User: The target is lactate dehydrogenase from Hymenobacteraceae.

Target sequence: MKVIAYGIRPSEKGLLAQANHKKHEITLISNPLSAETAFYAQGKEAVIVFAPSGVSGHALKVLAALGIRFIATRFDGPGPGSPGKGTAARLGILWANVTVPSTPGQAPSLEDLQRAAAQTIRQLDDWQLLA

Starting nanobody, numbered sequentially along the chain: QVQLVETGGGLVQPGGSLRLSCTASGFTISDKSMTWYRQAPGKQRELVAVIGKSGSVSNYTDSVRGRFTISRDNTKNMVYLQMNSLKPEDTAVYYCNVWGGGSWGQGTQVTVSS

This is the structural model for those sequences.
């Protein structure tokens, strides 16, 4: 599956690549997802958003117009449900949150980040079967 | 002519069950991923469930996961939604469609009320 990952930190690029094992074609960019950067998803099927503050309705409309059907969000800690989730459902976009729960105020362990990367790839695997 | 006809809606008490059916005509569903949407009063239509072409893979929004089951019968050109443990929040008109499709049926009303 052709995927673009927004806002990925250098420390997580290797973890995602290791979990992926070249299975999906994942483009990695450091830019956060916005209405202005959403056009980089042209030709992609899924989007991963690292450490989102929310996904704007404008960005979601651009993604939907490009044919994006899947969004995975990566939260560090328990997510309260992204503000964009309802809009994604209205646009026919499936939404999954991948959380890295740990002690509040403490950075996630390497093992936690490895598990989150694997869960993210498993989510892409399941979605690929839907397409 | 492409048509989608939803049936099986009704009035049910909280905790009850309903089974919705969708009959497609004018095209075959066998090579398409199929969806159910719902539209609650005063709200926009939203995706509820998706089923892949073979029927072996499905996905749901969090609000219905574990309670609703989407299924398909490609030989009958039909899609189903089994709805269990119904809640008042599930009250809506339910629509089936091809994933990304632009043609809508009339839908079927589901009302969950004590």
């Amino acid at each position: 599956m052709k995927v673009i990952a927004y806002g990925i930190r250098p420390s997580e690029k290797g973890l995602l690549a290791q979990a992926n094992h070249k299975k999906h074609e994942i483009t990695l960019i450091s830019n956060p997802l916005s209405a202005e950067t959403a056009f980089y998803a042209q030709g992609k099927e899924a989007v991963i958003v690292f450490a989102p503050s929310g996904v704007s309705g404008h960005a979601l409309k651009v993604l939907a117009a490009l044919g994006i059907r899947f969004i995975a969000t990566r939260f560090d800690g328990p997510g309260p449900g992204s503000p964009g989730k309802g809009t994604a459902a209205r646009l026919g976009i499936l939404w999954a949150n991948v959380t890295v729960p740990s002690t509040p105020g403490q950075a996630p362990s390497l093992e936690d980040l490895q598990r989150a990367a694997a869960q993210t790839i498993r989510q892409l695997d399941d979605w690929q079967l839907l397409a | 002519q492409v048509q989608l006809v939803e049936t099986g809606g009704g009035l049910v008490q909280p905790g009850g069950s309903l089974r919705l059916s969708c009959t497609a005509s004018g095209f075959t569903i066998s090579d398409k991923s199929m969806t159910w949407y719902r539209q609650a009063p005063g709200k926009q239509r939203e995706l509820v469930a998706v089923i892949g072409k073979s029927g072996s893979v499905s996905n749901y929004t969090d609000s219905v996961r574990g309670r609703f089951t989407i299924s398909r019968d490609n030989t009958k050109n039909m899609v189903y939604l089994q709805m269990n443990s119904l809640k008042p929040e599930d009250t809506a008109v339910y629509y089936c469609n091809v994933w990304g499709g632009g043609s809508w049926g009339q839908g079927t009303q589901v009302t969950v009320s004590s």

Expert: All structures and binding outcomes here are predictions, with no affinity measurements behind them.

User: What does N59I, in the binder's CDR2, do in the first round?

Expert: It scores far below the starting design. Binder N59 rests against target L94 and L130, whereas the isoleucine variant has no reliable modelled pose. Neighboring leucines might seem to invite a hydrophobic residue, but asparagine's shape or polar amide may matter more. The starting sequence remains the working design.

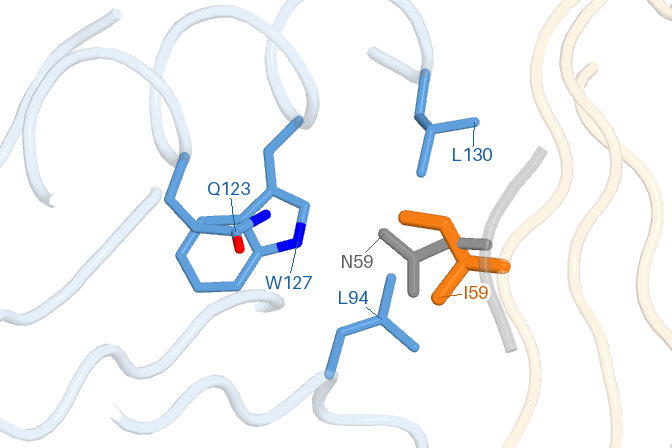
N59I near target L94 and L130, with the old side chain gray, the new one orange and target residues blue. Dashes in these pictures mark polar contacts in a single prediction; the text follows the consensus of the predictions, so the two can differ.

User: How about S58F+W99L?

Expert: The pair is predicted to weaken binding greatly and is dropped. Binder S58, in CDR2, only grazes target L130. Binder W99, in CDR3, lies against target R69, F70 and L94 and hydrogen-bonds to the backbone of G92. The variant cannot be placed with confidence. Losing the broad indole ring is a plausible cause, though this round cannot separate the substitutions.

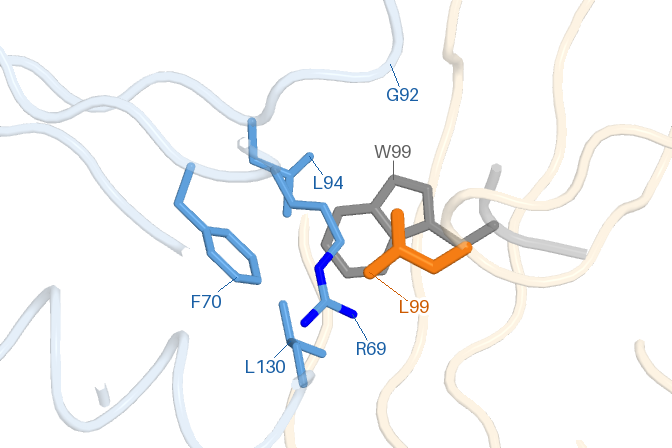
W99L with target R69, F70, G92 and L94.

User: What happens with V57A?

Expert: The modelled interaction gets stronger, and V57A enters the working design. In CDR2, valine touches target L129 and L130, while alanine keeps only L129. A smaller side chain may let the loop settle more comfortably against the end of the target helix, though the contacts alone don't explain the gain.

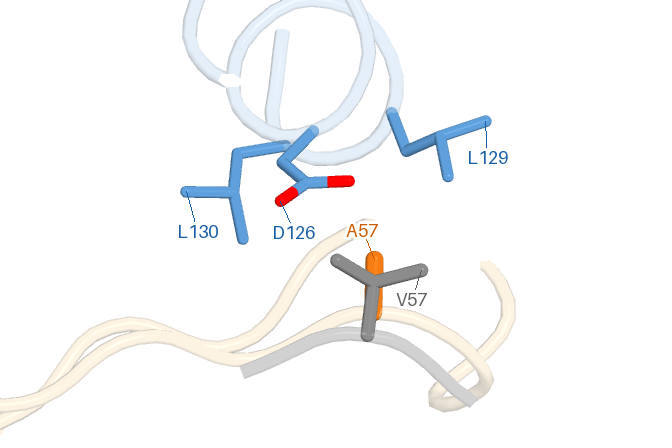
V57A beside target D126, L129 and L130.

User: And S33T+G52Y?

Expert: This combination underperforms the working design in silico by a wide margin and is set aside. Binder S33, in CDR1, hydrogen-bonds to the backbone of target L130, and G52, in CDR2, brushes target L129 and L130. No dependable pose emerges afterward. Tyrosine may crowd a spot where glycine has no side chain, but either substitution could be responsible.

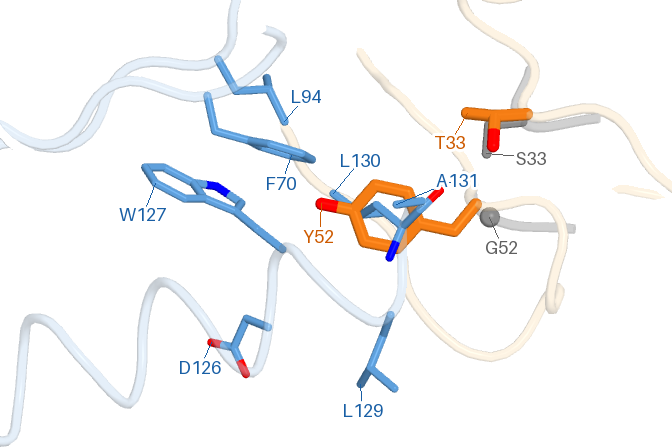
S33T+G52Y laid onto the earlier design's pose, near target L129, L130 and A131.

User: What comes of G52L+S58D?

Expert: It is predicted to be strongly deleterious, so neither substitution stays. Both original CDR2 residues lightly touch target L130, with G52 also near L129, and the variant's placement is uncertain. Leucine's bulk or aspartate's charge beside this nonpolar patch could account for the loss.

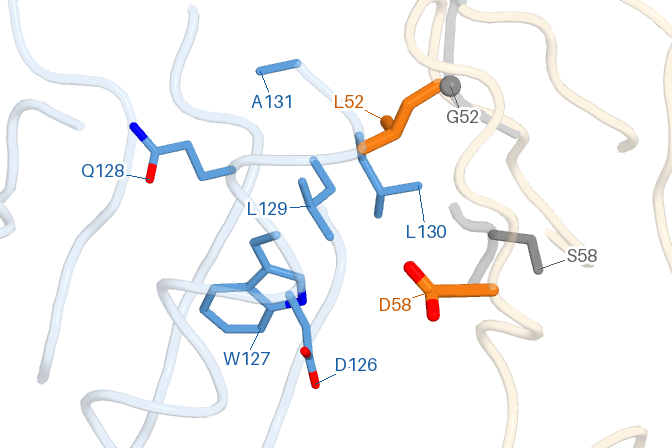
G52L+S58D overlaid on the earlier pose, with target residues D126 through A131.

User: What about G52F+K53I?

Expert: The modelled interaction gets much weaker, leaving the working design unchanged. In CDR2, G52 skims target L129 and L130, and K53 just reaches target A131. The new side chains have no trustworthy contacts to inspect. An aromatic ring may not fit at position 52, although removing lysine's charge could also contribute.

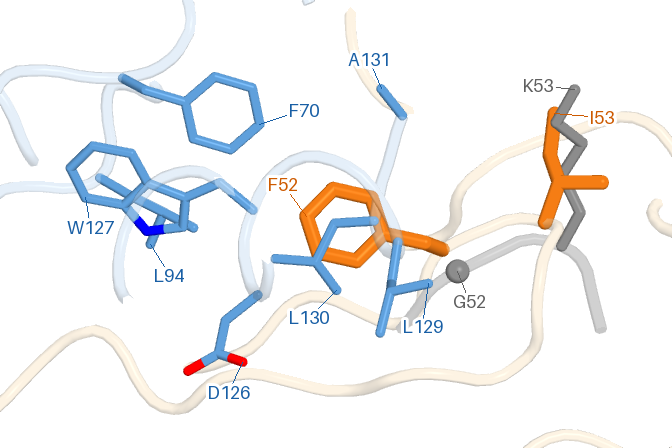
G52F+K53I placed on the earlier pose, near target L129, L130 and A131.

User: How does S33D fare?

Expert: It scores far below the working design and is discarded. Binder S33 hydrogen-bonds to the backbone of target L130, but with aspartate the complex has no convincing arrangement. Serine's hydroxyl can donate a hydrogen bond and a charged carboxylate cannot, which may explain the difference.

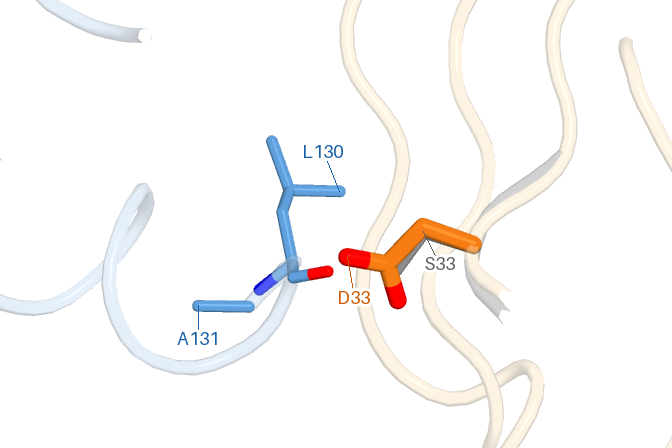
S33D superimposed on the earlier pose, beside target L130 and A131.

User: What does N59I do with V57A present?

Expert: It is again predicted to weaken binding sharply and is not kept. Asparagine's packing against target L94 and L130 gives way to an unreliable pose, so trimming nearby binder residue 57 does not appear to help isoleucine fit.

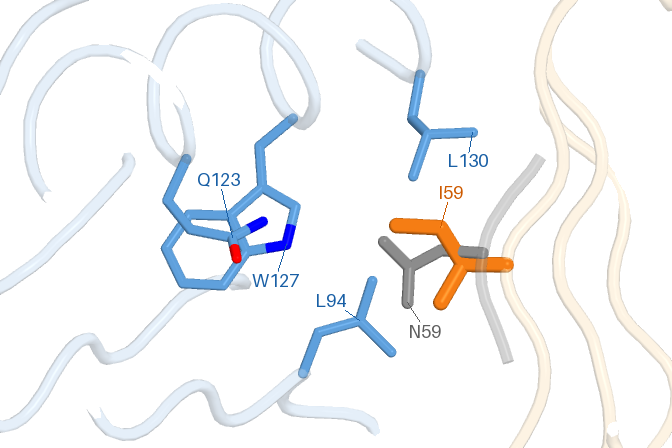
N59I among target L94, Q123, W127 and L130.

User: And G52A?

Expert: This substitution is predicted to be neutral, and the working design keeps glycine. Alanine packs against target L130, where glycine has only glancing contact with L129 and L130. Binder W99 also gains a backbone hydrogen bond to target R69. There seems to be room for a methyl group, but added contacts need not bring a net benefit.

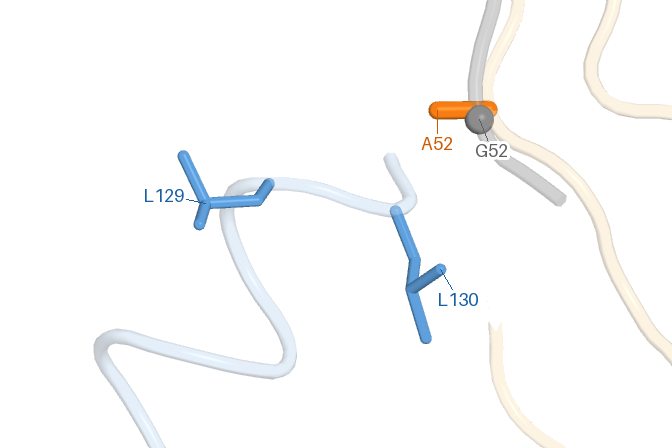
G52A next to target L129 and L130.

User: What does G52P do?

Expert: Proline underperforms heavily in silico, so glycine stays. The light contact with target L129 and L130 is replaced by an uncertain placement of the binder. Since alanine is tolerated, proline's ring may take up too much space or restrict the CDR2 backbone unfavorably.

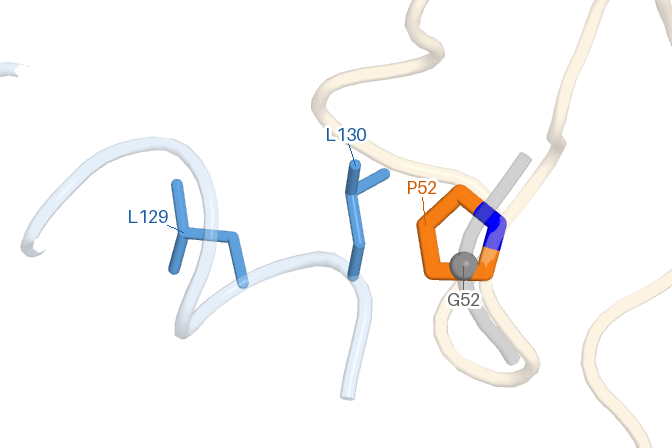
G52P alongside target L129 and L130.

User: How does G100W turn out?

Expert: It is predicted to strengthen binding and joins V57A in the working design. Glycine at this CDR3 position hardly reaches target R69. Tryptophan spreads across target A64, G67, I68, R69 and G92, and hydrogen-bonds to the backbone of G92. Its flat ring and donor NH probably suit this largely loop-built surface, covering unused area while engaging exposed backbone.

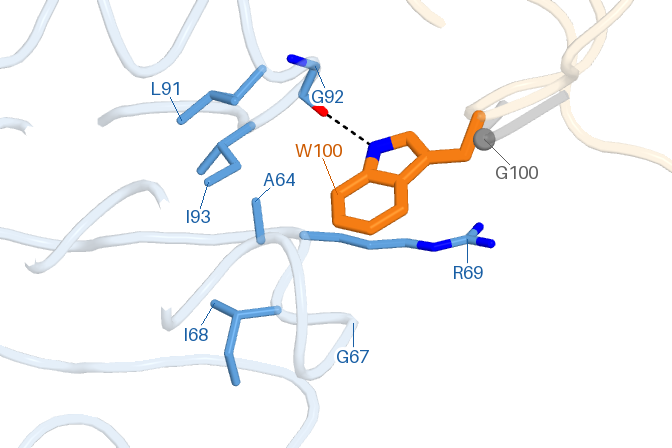
G100W with target A64, G67, I68, R69 and G92.

User: What about W99L by itself?

Expert: The modelled interaction gets far weaker, and W99 is retained. With leucine, no credible pose replaces the packing against target R69, F70 and L94 or the hydrogen bond to G92. Leucine is smaller and lacks a side-chain donor, and binder W100 apparently cannot compensate. W99L could thus explain the earlier S58F+W99L result, though S58F's own effect remains unknown.

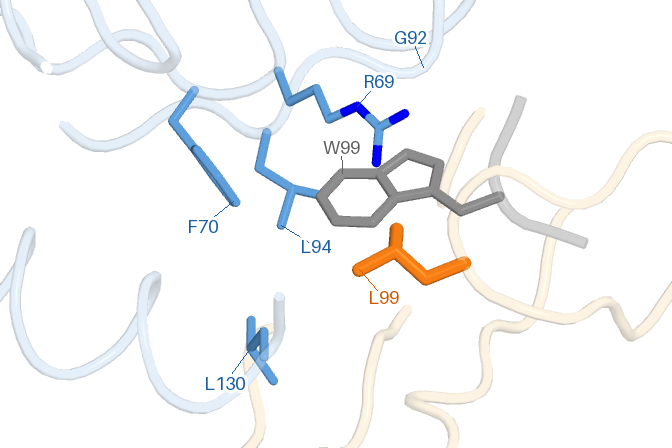
W99L near target R69, F70, G92 and L94.

User: And N59I, now that W100 is in place?

Expert: Once more it scores far below the working design and is left out. Binder N59 contacts target L94 and L130, while the I59 variant has no well-defined position. The extra CDR3 packing does not seem to offset this CDR2 change.

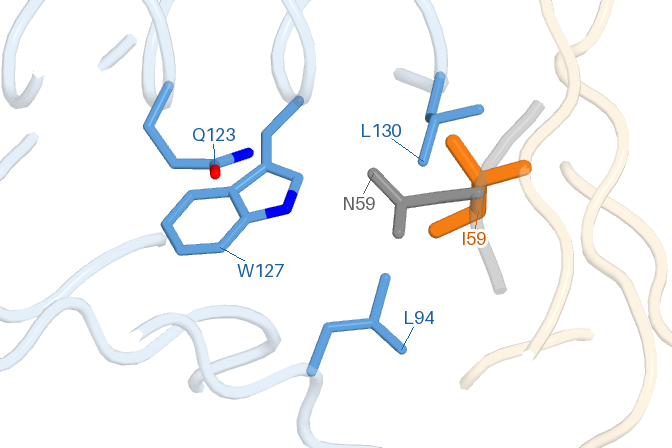
N59I shown with target L94, Q123, W127 and L130.

User: What happens with N59L?

Expert: Leucine is also predicted to be highly deleterious, so asparagine remains. Its contacts with target L94 and L130 again give way to an unresolved pose. Leucine branches farther from the backbone than isoleucine, which suggests that the difficulty is losing the polar amide rather than where the side chain branches.

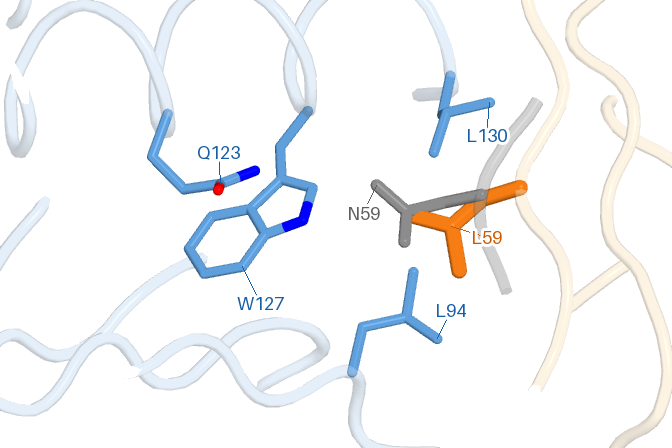
N59L shown with target L94, Q123, W127 and L130.

User: How does S33T+I51V do?

Expert: The pair outperforms the working design in silico, and both are carried forward. Binder T33 retains a hydroxyl and the hydrogen bond to the backbone of target L130. In CDR2, I51 has no consistent target contact, whereas V51 grazes L130, and neighboring binder V50 now packs against that leucine too. A subtle repositioning may be responsible, but neither substitution can be credited alone. Threonine's acceptance here points toward G52Y as the problem in S33T+G52Y.

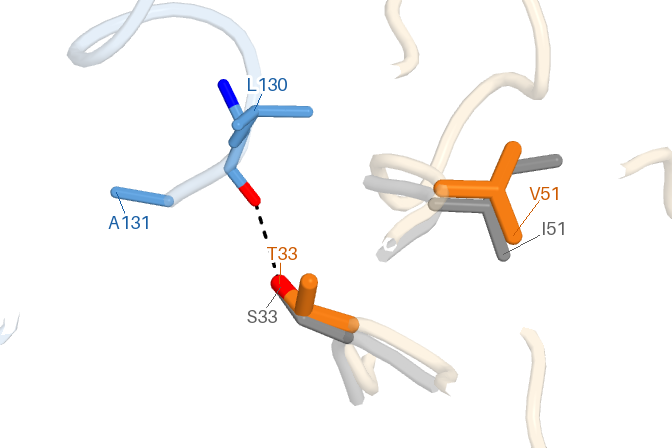
S33T+I51V beside target L130 and A131.

User: Where does that leave the design?

Expert: The best overall is S33T+I51V+V57A+G100W, which scores far above the start and has a confidently predicted interface.

Its sequence: QVQLVETGGGLVQPGGSLRLSCTASGFTISDKTMTWYRQAPGKQRELVAVVGKSGSASNYTDSVRGRFTISRDNTKNMVYLQMNSLKPEDTAVYYCNVWWGGSWGQGTQVTVSS

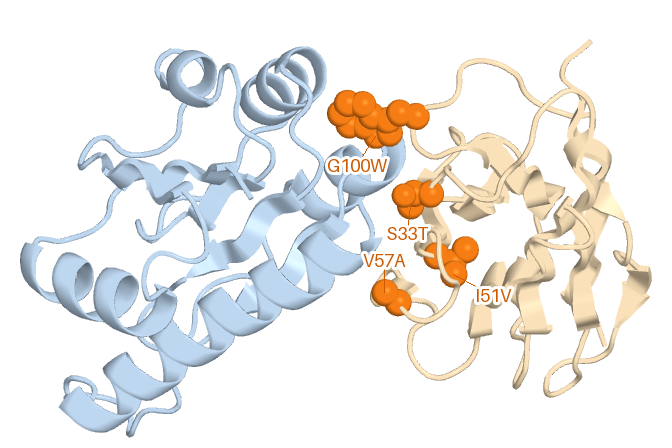
The whole final complex, with the target pale blue, the binder pale orange and side chains differing from the start as orange spheres.

User: What does this target want from a binder?

Expert: The predictions favor adjacent tryptophans in CDR3. Binder W99 covers target R69, F70 and L94, W100 extends over target A64 and G67 through R69, and both hydrogen-bond to the backbone of target G92.

Around target L129 and L130, they favor compact binder residues: a hydroxyl side chain at 33, best as threonine together with V51, glycine or alanine at 52, and alanine at 57. Binder N59 is preferred against target L94, with V50 touching target L94 and L130, and K53 meeting target A131.

The framework contributes modelled contacts too, although no round tests them. Binder Q44 hydrogen-bonds to target R90, E46 and L47 lie against target A89, and D62 forms a salt bridge with target K85.

The predictions argue against leucine at binder position 99, isoleucine or leucine at 59, aspartate at 33 and proline at 52. Bulky residues at 52 also look unfavorable, though that evidence comes only from paired substitutions.